A nanobody against bacterial steroid delta-isomerase

An arginine projecting from a helix of bacterial steroid delta-isomerase marked the site considered here. With two other arginines it formed a basic patch, bordered by strands and a proline-bearing loop. All structures and effects on binding were computed rather than measured, and may be mistaken.

Target sequence: MTAIDPATASALDPATIVQRQLDAYNARDLDALLATYALDARQFAHPATLLASGAADLRARMAQRFAEPNLHARLLQRVVMGNIVIDHEEVTRTFPEGAGRVDMVVIYEVVDGKIQSASAQVSNQRLDAA

Starting nanobody: EVQLVESGGGVVQPGGSLRLSCAASGFTFGLYALYWYRQAAGIERELIASIDDDGLTNYVDSVKGRFTISRDNSENTMYLQMNSLRAEDTGLYYCAAASNANLRPKGVKIDYWGQGTLVTVSS

Predicted starting complex, target first:
């Protein structure tokens, strides 16, 4: 266990870790994004459909997502409760039907300064006007 | 070699239920959007349900509330639970997959097709 000083404690804060993940996602910085996740972290579609398990799966999934031309996640609300962070986002996507948006709620579990799991509910797909 | 193999088709009475499965291999299943198409005799193959790589589902109006699409990425399998079946649901049911890397404003470009499983709804 490393010594804890105020700057290190702030850097390990669950909300700081999840914000770093969001910033990396919006910057399409794959290395920075993966650095916020535990090596054995898992992603789910709520409640329990496994989407990705471990660093290799996460990298492949995010690399494909980062290839989208208009990808952006806009944070609308954040709730922090201990090591749980819940983000409500509007995400700009490119769908087969065209450019559009979805609503997402993501529940992050942060353990030892890393995201150990992320469970998301995606809904309300809507296409942008042409 | 990519394979999509449908199963679970059969003969059922109106009002009955069937569960179709689509077992996938030869590609990274979790990166793909998945689709069920239906083809009745003399009609073009029609999209009836989709589930994307995030788990977002969509249905055509004729099956909403009766059919449920789902996926199990740990088993590389997609499902279609079909309830309250009607005679007009009779047809060949195909699973299909398309990569999100193939983003197109003109609609879905299917990368892989299954061979189909027959569903017959008759009394």
């Amino acid at each position: 266990m490393t010594a804890i000083d105020p700057a290190t404690a702030s850097a390990l804060d669950p909300a700081t870790i999840v914000q770093r993940q969001l910033d990396a996602y919006n910057a399409r910085d794959l290395d920075a994004l993966l650095a916020t996740y535990a090596l054995d972290a898992r992603q789910f579609a709520h409640p329990a459909t496994l989407l990705a398990s471990g660093a290799a799966d996460l990298r492949a999934r995010m690399a494909q997502r980062f290839a989208e031309p208009n990808l952006h996640a806009r944070l609308l609300q954040r709730v922090v409760m201990g090591n749980i962070v819940i983000d409500h986002e509007e995400v700009t996507r490119t769908f087969p039907e065209g450019a559009g948006r979805v609503d997402m709620v993501v529940i992050y579990e942060v353990v030892d300064g890393k995201i150990q799991s992320a469970s998301a509910q995606v809904s309300n797909q809507r296409l942008d006007a042409a | 070699e990519v394979q999509l193999v449908e199963s679970g088709g059969g003969v059922v009475q109106p009002g009955g239920s069937l569960r179709l499965s689509c077992a996938a291999s030869g590609f990274t299943f979790g990166l793909y959007a998945l689709y069920w198409y239906r083809q009745a005799a003399g009609i073009e193959r029609e999209l009836i349900a989709s589930i994307d790589d995030d788990g977002l589902t969509n249905y055509v109006d004729s099956v909403k509330g009766r059919f449920t699409i789902s996926r199990d990425n740990s088993e590389n399998t997609m499902y279609l639970q079909m309830n309250s079946l009607r005679a007009e649901d009779t047809g060949l049911y195909y699973c299909a997959a398309a990569s999100n890397a193939n983003l197109r404003p003109k609609g879905v470009k299917i990368d892989y097709w299954g061979q189909g499983t027959l569903v017959t709804v008759s009394s």

Residues are numbered sequentially along each chain, not by an antibody scheme. In the starting binder's CDR2, Asp53 paired with target Arg65, Asp54 with all three arginines (Arg61, Arg65 and Arg93), and Leu56 lay against target Val122. Leu31 of CDR1 rested on the helix, and Val108 of CDR3 on target Pro96.

The first candidate, T57L/R104W, was predicted to improve binding. Binder Arg104 had only grazed target Pro96, whereas the broad tryptophan ring lay against target Pro69 and Thr94. Position 57 made no lasting contact in either form, although neighbouring Leu56 gained target Val102. Neither mutation could be credited alone, and both entered the working design.

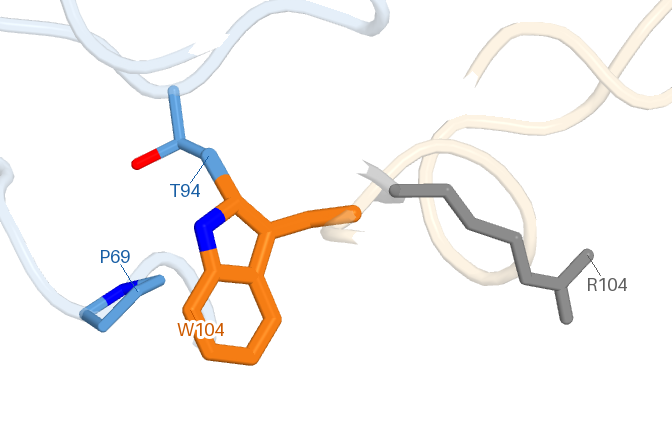
R104W beside target Pro69 and Thr94, with the old side chain gray, the new one orange and target residues blue. Each close-up shows one of several predicted models, with close polar atoms joined by dashes; some don't hold up in repeat predictions, and the text doesn't count them.

With D54Y/G55T, predicted binding was greatly reduced. Tyr54 exchanged three salt bridges for packing against target Leu51, Met104, Ala120 and Val122, Thr55 found no steady partner, and the binder shifted. The new nonpolar contacts apparently could not replace charge pairing.

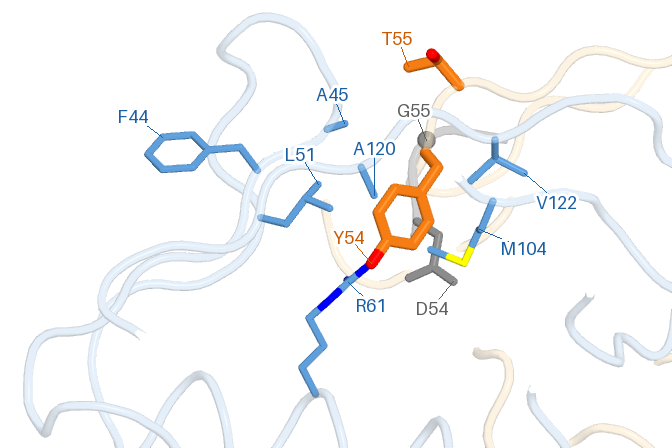
D54Y/G55T among target residues including Ala45, Leu51, Arg61 and Val122.

D53V/V108D was predicted to impair binding severely. It removed the carboxylate paired with target Arg65 and put a charge where valine had covered target Pro96. No reliable pose emerged, so the new contacts were unknown.

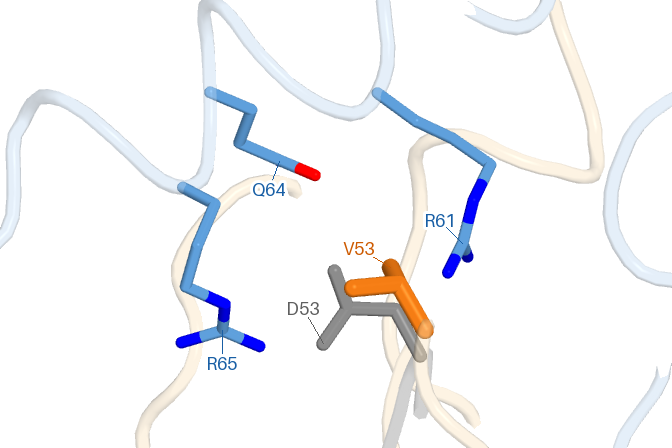
D53V with target Arg61, Gln64 and Arg65.

Y35W left predicted binding essentially unchanged and was not kept. The binder's tyrosine had no steady contact, and the larger indole merely brushed target Pro96.

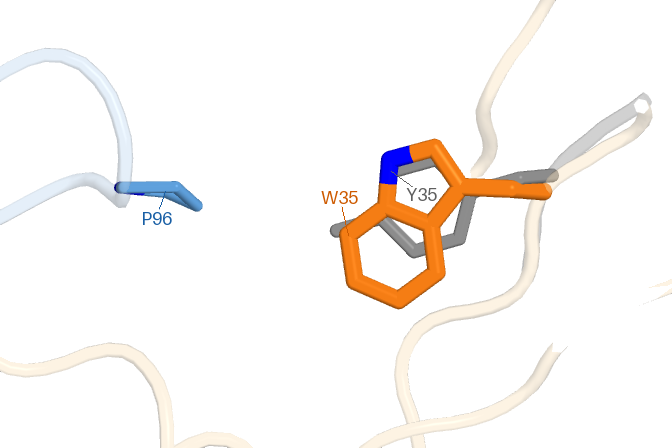
Y35W with target Pro96.

V108D alone reduced predicted binding. Aspartate lost the contact with target Pro96, whose nonpolar ring offers a carboxylate little, and binder Gly107 lost its backbone hydrogen bond to that proline. The penalty was smaller than for D53V/V108D, suggesting that D53V had added harm of its own.

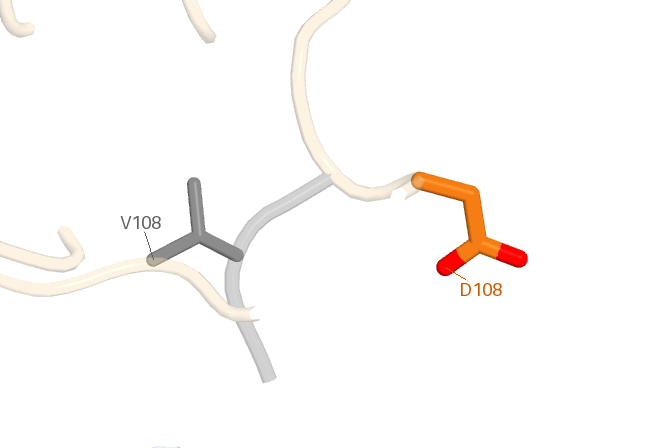
V108D, with the old binder laid onto the new pose and no target residue near enough to draw.

N58M/G107D was also predicted to impair binding. Methionine gave up the hydrogen bond from Asn58 to target Gln125, while Asp107 lost glycine's backbone bond to target Pro96. Either loss could have been responsible.

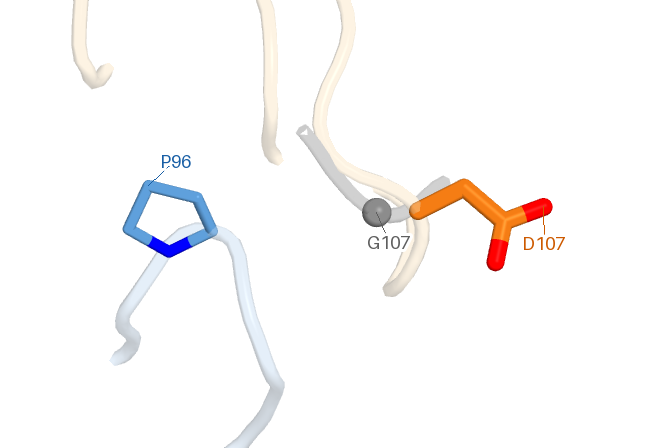
G107D with target Pro96.

For D52P/N58D/V108L, predicted binding fell sharply, and the binder could not be placed with confidence. The original residues had lain near target Arg93, Gln125 and Pro96, respectively. Proline may have distorted CDR2, but its effect was not isolated.

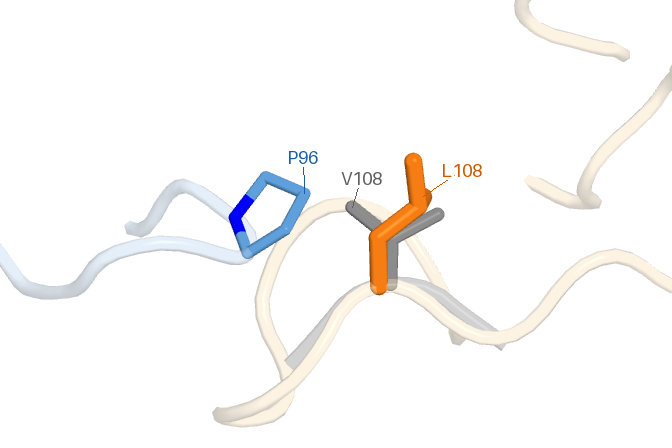
V108L with target Pro96, the variant laid onto the earlier design's pose.

D53L/D54N/L56I greatly reduced predicted binding and likewise gave no dependable pose. Both carboxylates bridging the target arginines were removed, a plausible cause, although reshaping Leu56 could also have disturbed its fit against target Phe95, Val102 and Val122.

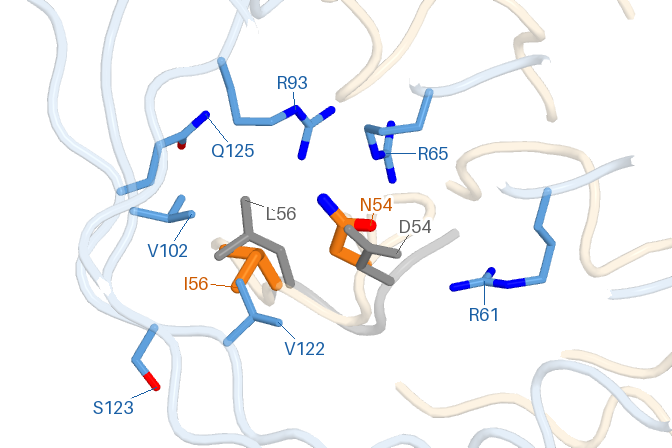
D54N/L56I laid onto the earlier design's pose, with target residues including Arg61, Arg65, Arg93 and Val122.

G55M was predicted to improve binding and joined the working design. Glycine had scarcely reached target Ala45, whereas the flexible, nonpolar methionine settled against it, probably filling unused space. Binder Asp53 gained a salt bridge to target Arg61, and binder Tyr35 met target Pro96. Some contacts lapsed, including the hydrogen bond to target Gln125 and the packing of binder Trp104 on target Thr94.

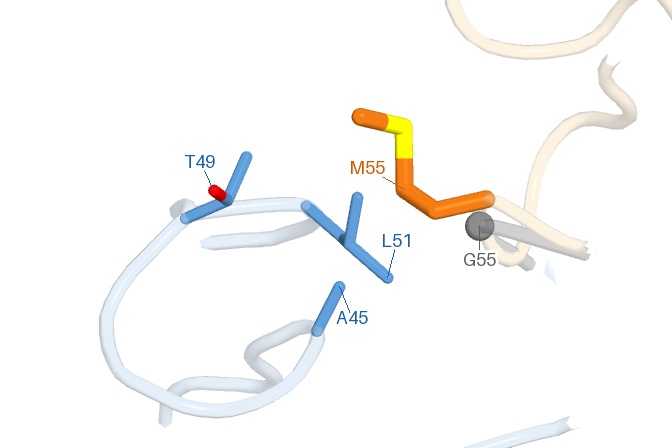
G55M with target Ala45, Thr49 and Leu51.

Predicted binding was reduced by D53G. Glycine preserved the backbone hydrogen bond to target Arg61 but could not form the salt bridge, implying that the side chain itself contributed.

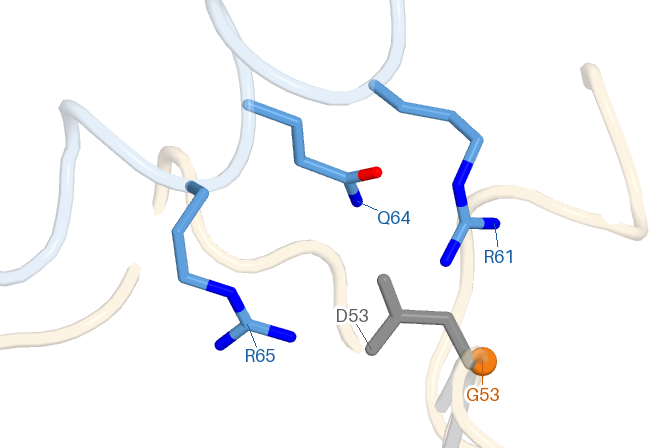
D53G with target Arg61, Gln64 and Arg65.

A33R/D53T/N58R made no appreciable difference to predicted binding. Arg33 paired with target Glu68, and Arg58 paired with target Glu97 while lying along Phe95 and Gln125. Thr53 lost the salt bridge to target Arg61 but hydrogen-bonded to Arg65. Gains and losses may have cancelled.

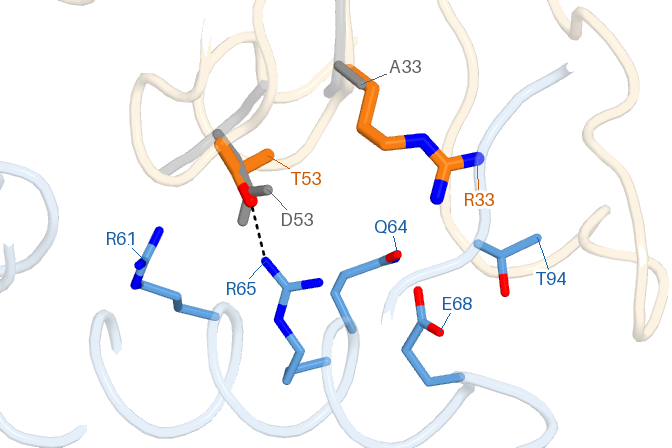
D53T and A33R with target Arg61, Gln64, Arg65, Glu68 and Thr94.

D53T/N58R, too, left predicted binding about level with the working design. Thr53 and Arg58 made the same contacts as in the preceding candidate, so Arg33 seemed to have added little there despite its salt bridge. Neither candidate was carried forward.

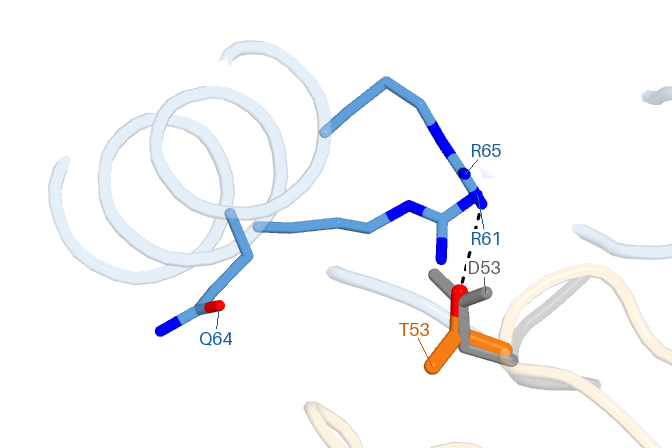
D53T with target Arg61, Gln64 and Arg65.

G30M/L31Q was predicted to impair binding greatly. Met30 reached target Leu51, but polar Gln31 only skimmed target Ala60 and Arg61, where leucine had fitted closely. Loss of that nonpolar cover was a likely cause, though replacing a flexible glycine may also have strained CDR1.

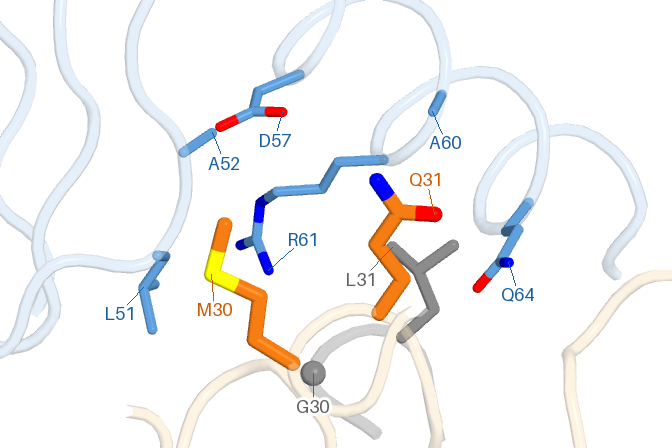
G30M/L31Q with target residues including Leu51, Ala60, Arg61 and Gln64.

L56Q/N100A reduced predicted binding. Gln56 hydrogen-bonded to the backbone of target Ser123 but lost leucine's contacts with Val102 and Gln125, while Ala100 still touched target Gln64. The contacts pointed tentatively to position 56, where a polar amide may have been a poor exchange for leucine.

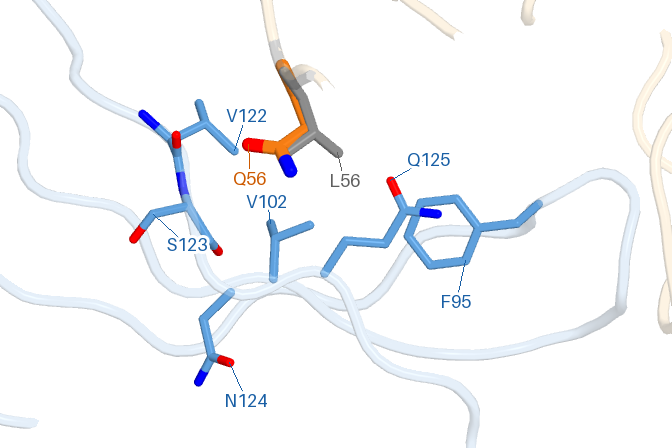
L56Q with target residues including Val102, Val122, Ser123 and Gln125.

With Y35H/P105S, predicted binding was again reduced. The smaller histidine lost tyrosine's contact with target Pro96, and binder Asp54 lost its bridge to target Arg93. Position 105 had no steady contact before or after, although serine might have loosened CDR3.

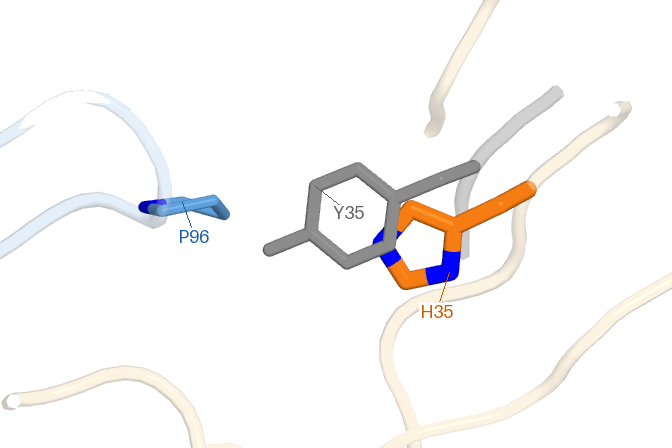
Y35H with target Pro96.

A33R/N58R/W104R was predicted to improve binding and became the working design. Where alanine had made no contact, Arg33 paired with target Glu68 and hydrogen-bonded to the backbone of Thr94, despite lying near the like charges of target Arg65 and Arg93. Arg58 again engaged target Glu97, Phe95 and Gln125. Binder Trp104 had by then lost its steady contacts, so restoring arginine probably cost little. Unlike the earlier candidates with Arg58, this one retained Asp53, which may explain the difference, although the reversion at 104 could also have contributed.

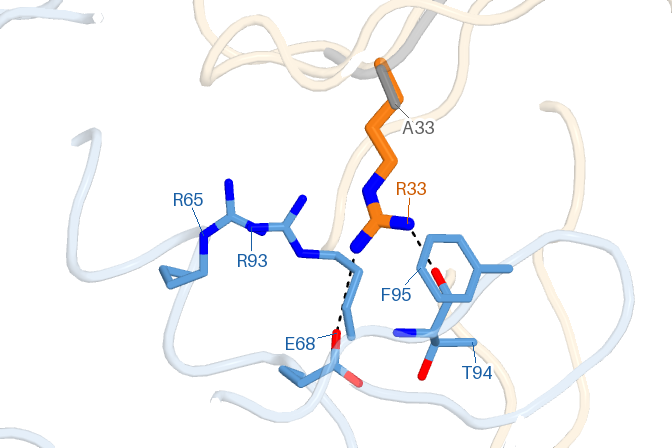
A33R with target Arg65, Glu68, Arg93, Thr94 and Phe95.

Predicted binding was effectively unchanged by L103F/K106A, which was not retained. Leu103 had contacted target Glu68, Pro69 and Thr94, whereas phenylalanine covered Thr94, Phe95 and Pro96, and binder Val108 lost part of its hold on that stretch. Alanine removed only the glancing contacts of Lys106. Packing seemed merely to have been redistributed.

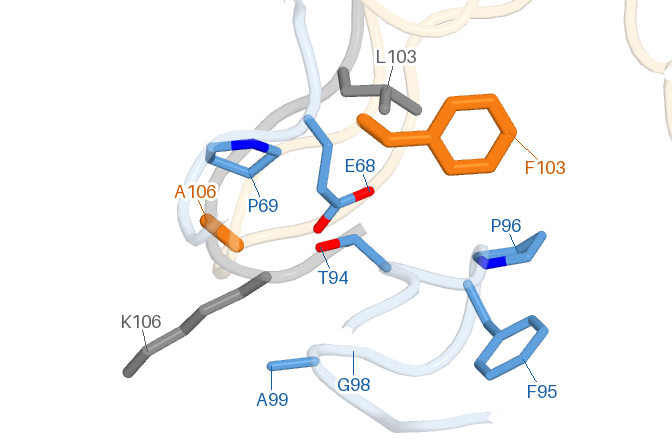
L103F/K106A with target residues including Glu68, Pro69, Thr94, Phe95 and Pro96.

D53V/R58T was predicted to impair binding. Val53 offered a backbone hydrogen bond to target Arg61 in place of salt bridges to Arg61 and Arg65, and the short Thr58 lost target Glu97 and Phe95. Binder Arg33 also parted from target Glu68. A restored bridge between binder Asp54 and target Arg61 apparently did not compensate.

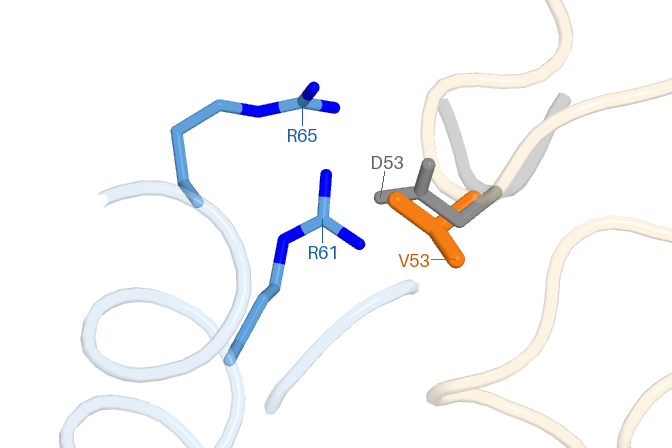
D53V with target Arg61 and Arg65.

The best design overall therefore carried A33R/G55M/T57L/N58R, with position 104 returned to arginine. Its predicted binding was greatly improved over the start, and its interface was modelled with confidence.

Final nanobody: EVQLVESGGGVVQPGGSLRLSCAASGFTFGLYRLYWYRQAAGIERELIASIDDDMLLRYVDSVKGRFTISRDNSENTMYLQMNSLRAEDTGLYYCAAASNANLRPKGVKIDYWGQGTLVTVSS

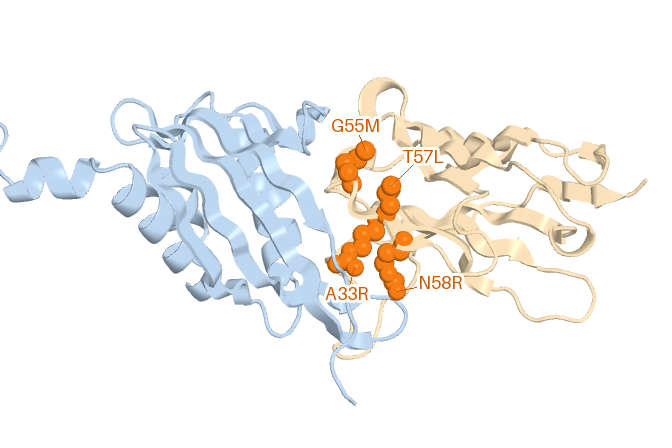
The final complex, with the target pale blue, the binder pale orange and side chains that differ from the start as orange spheres.

The predictions favored a binder that met the target's arginines with an acidic CDR2, comprising Asp52, Asp53 and Asp54. With those acids in place, they favored a combination including Arg33 and Arg58, which reached target Glu68 and Glu97. Around the charges they preferred hydrophobic side chains on the binder: Leu31 on the helix, Met55 and Leu56 on the strands, and Tyr35 and Val108 against target Pro96. They generally disfavored removing the acids at 53 and 54, although threonine at 53 was tolerated alongside Arg58. They also weighed against aspartate facing the proline loop and, on the evidence of paired mutations, against glutamine in place of the leucines at 31 and 56.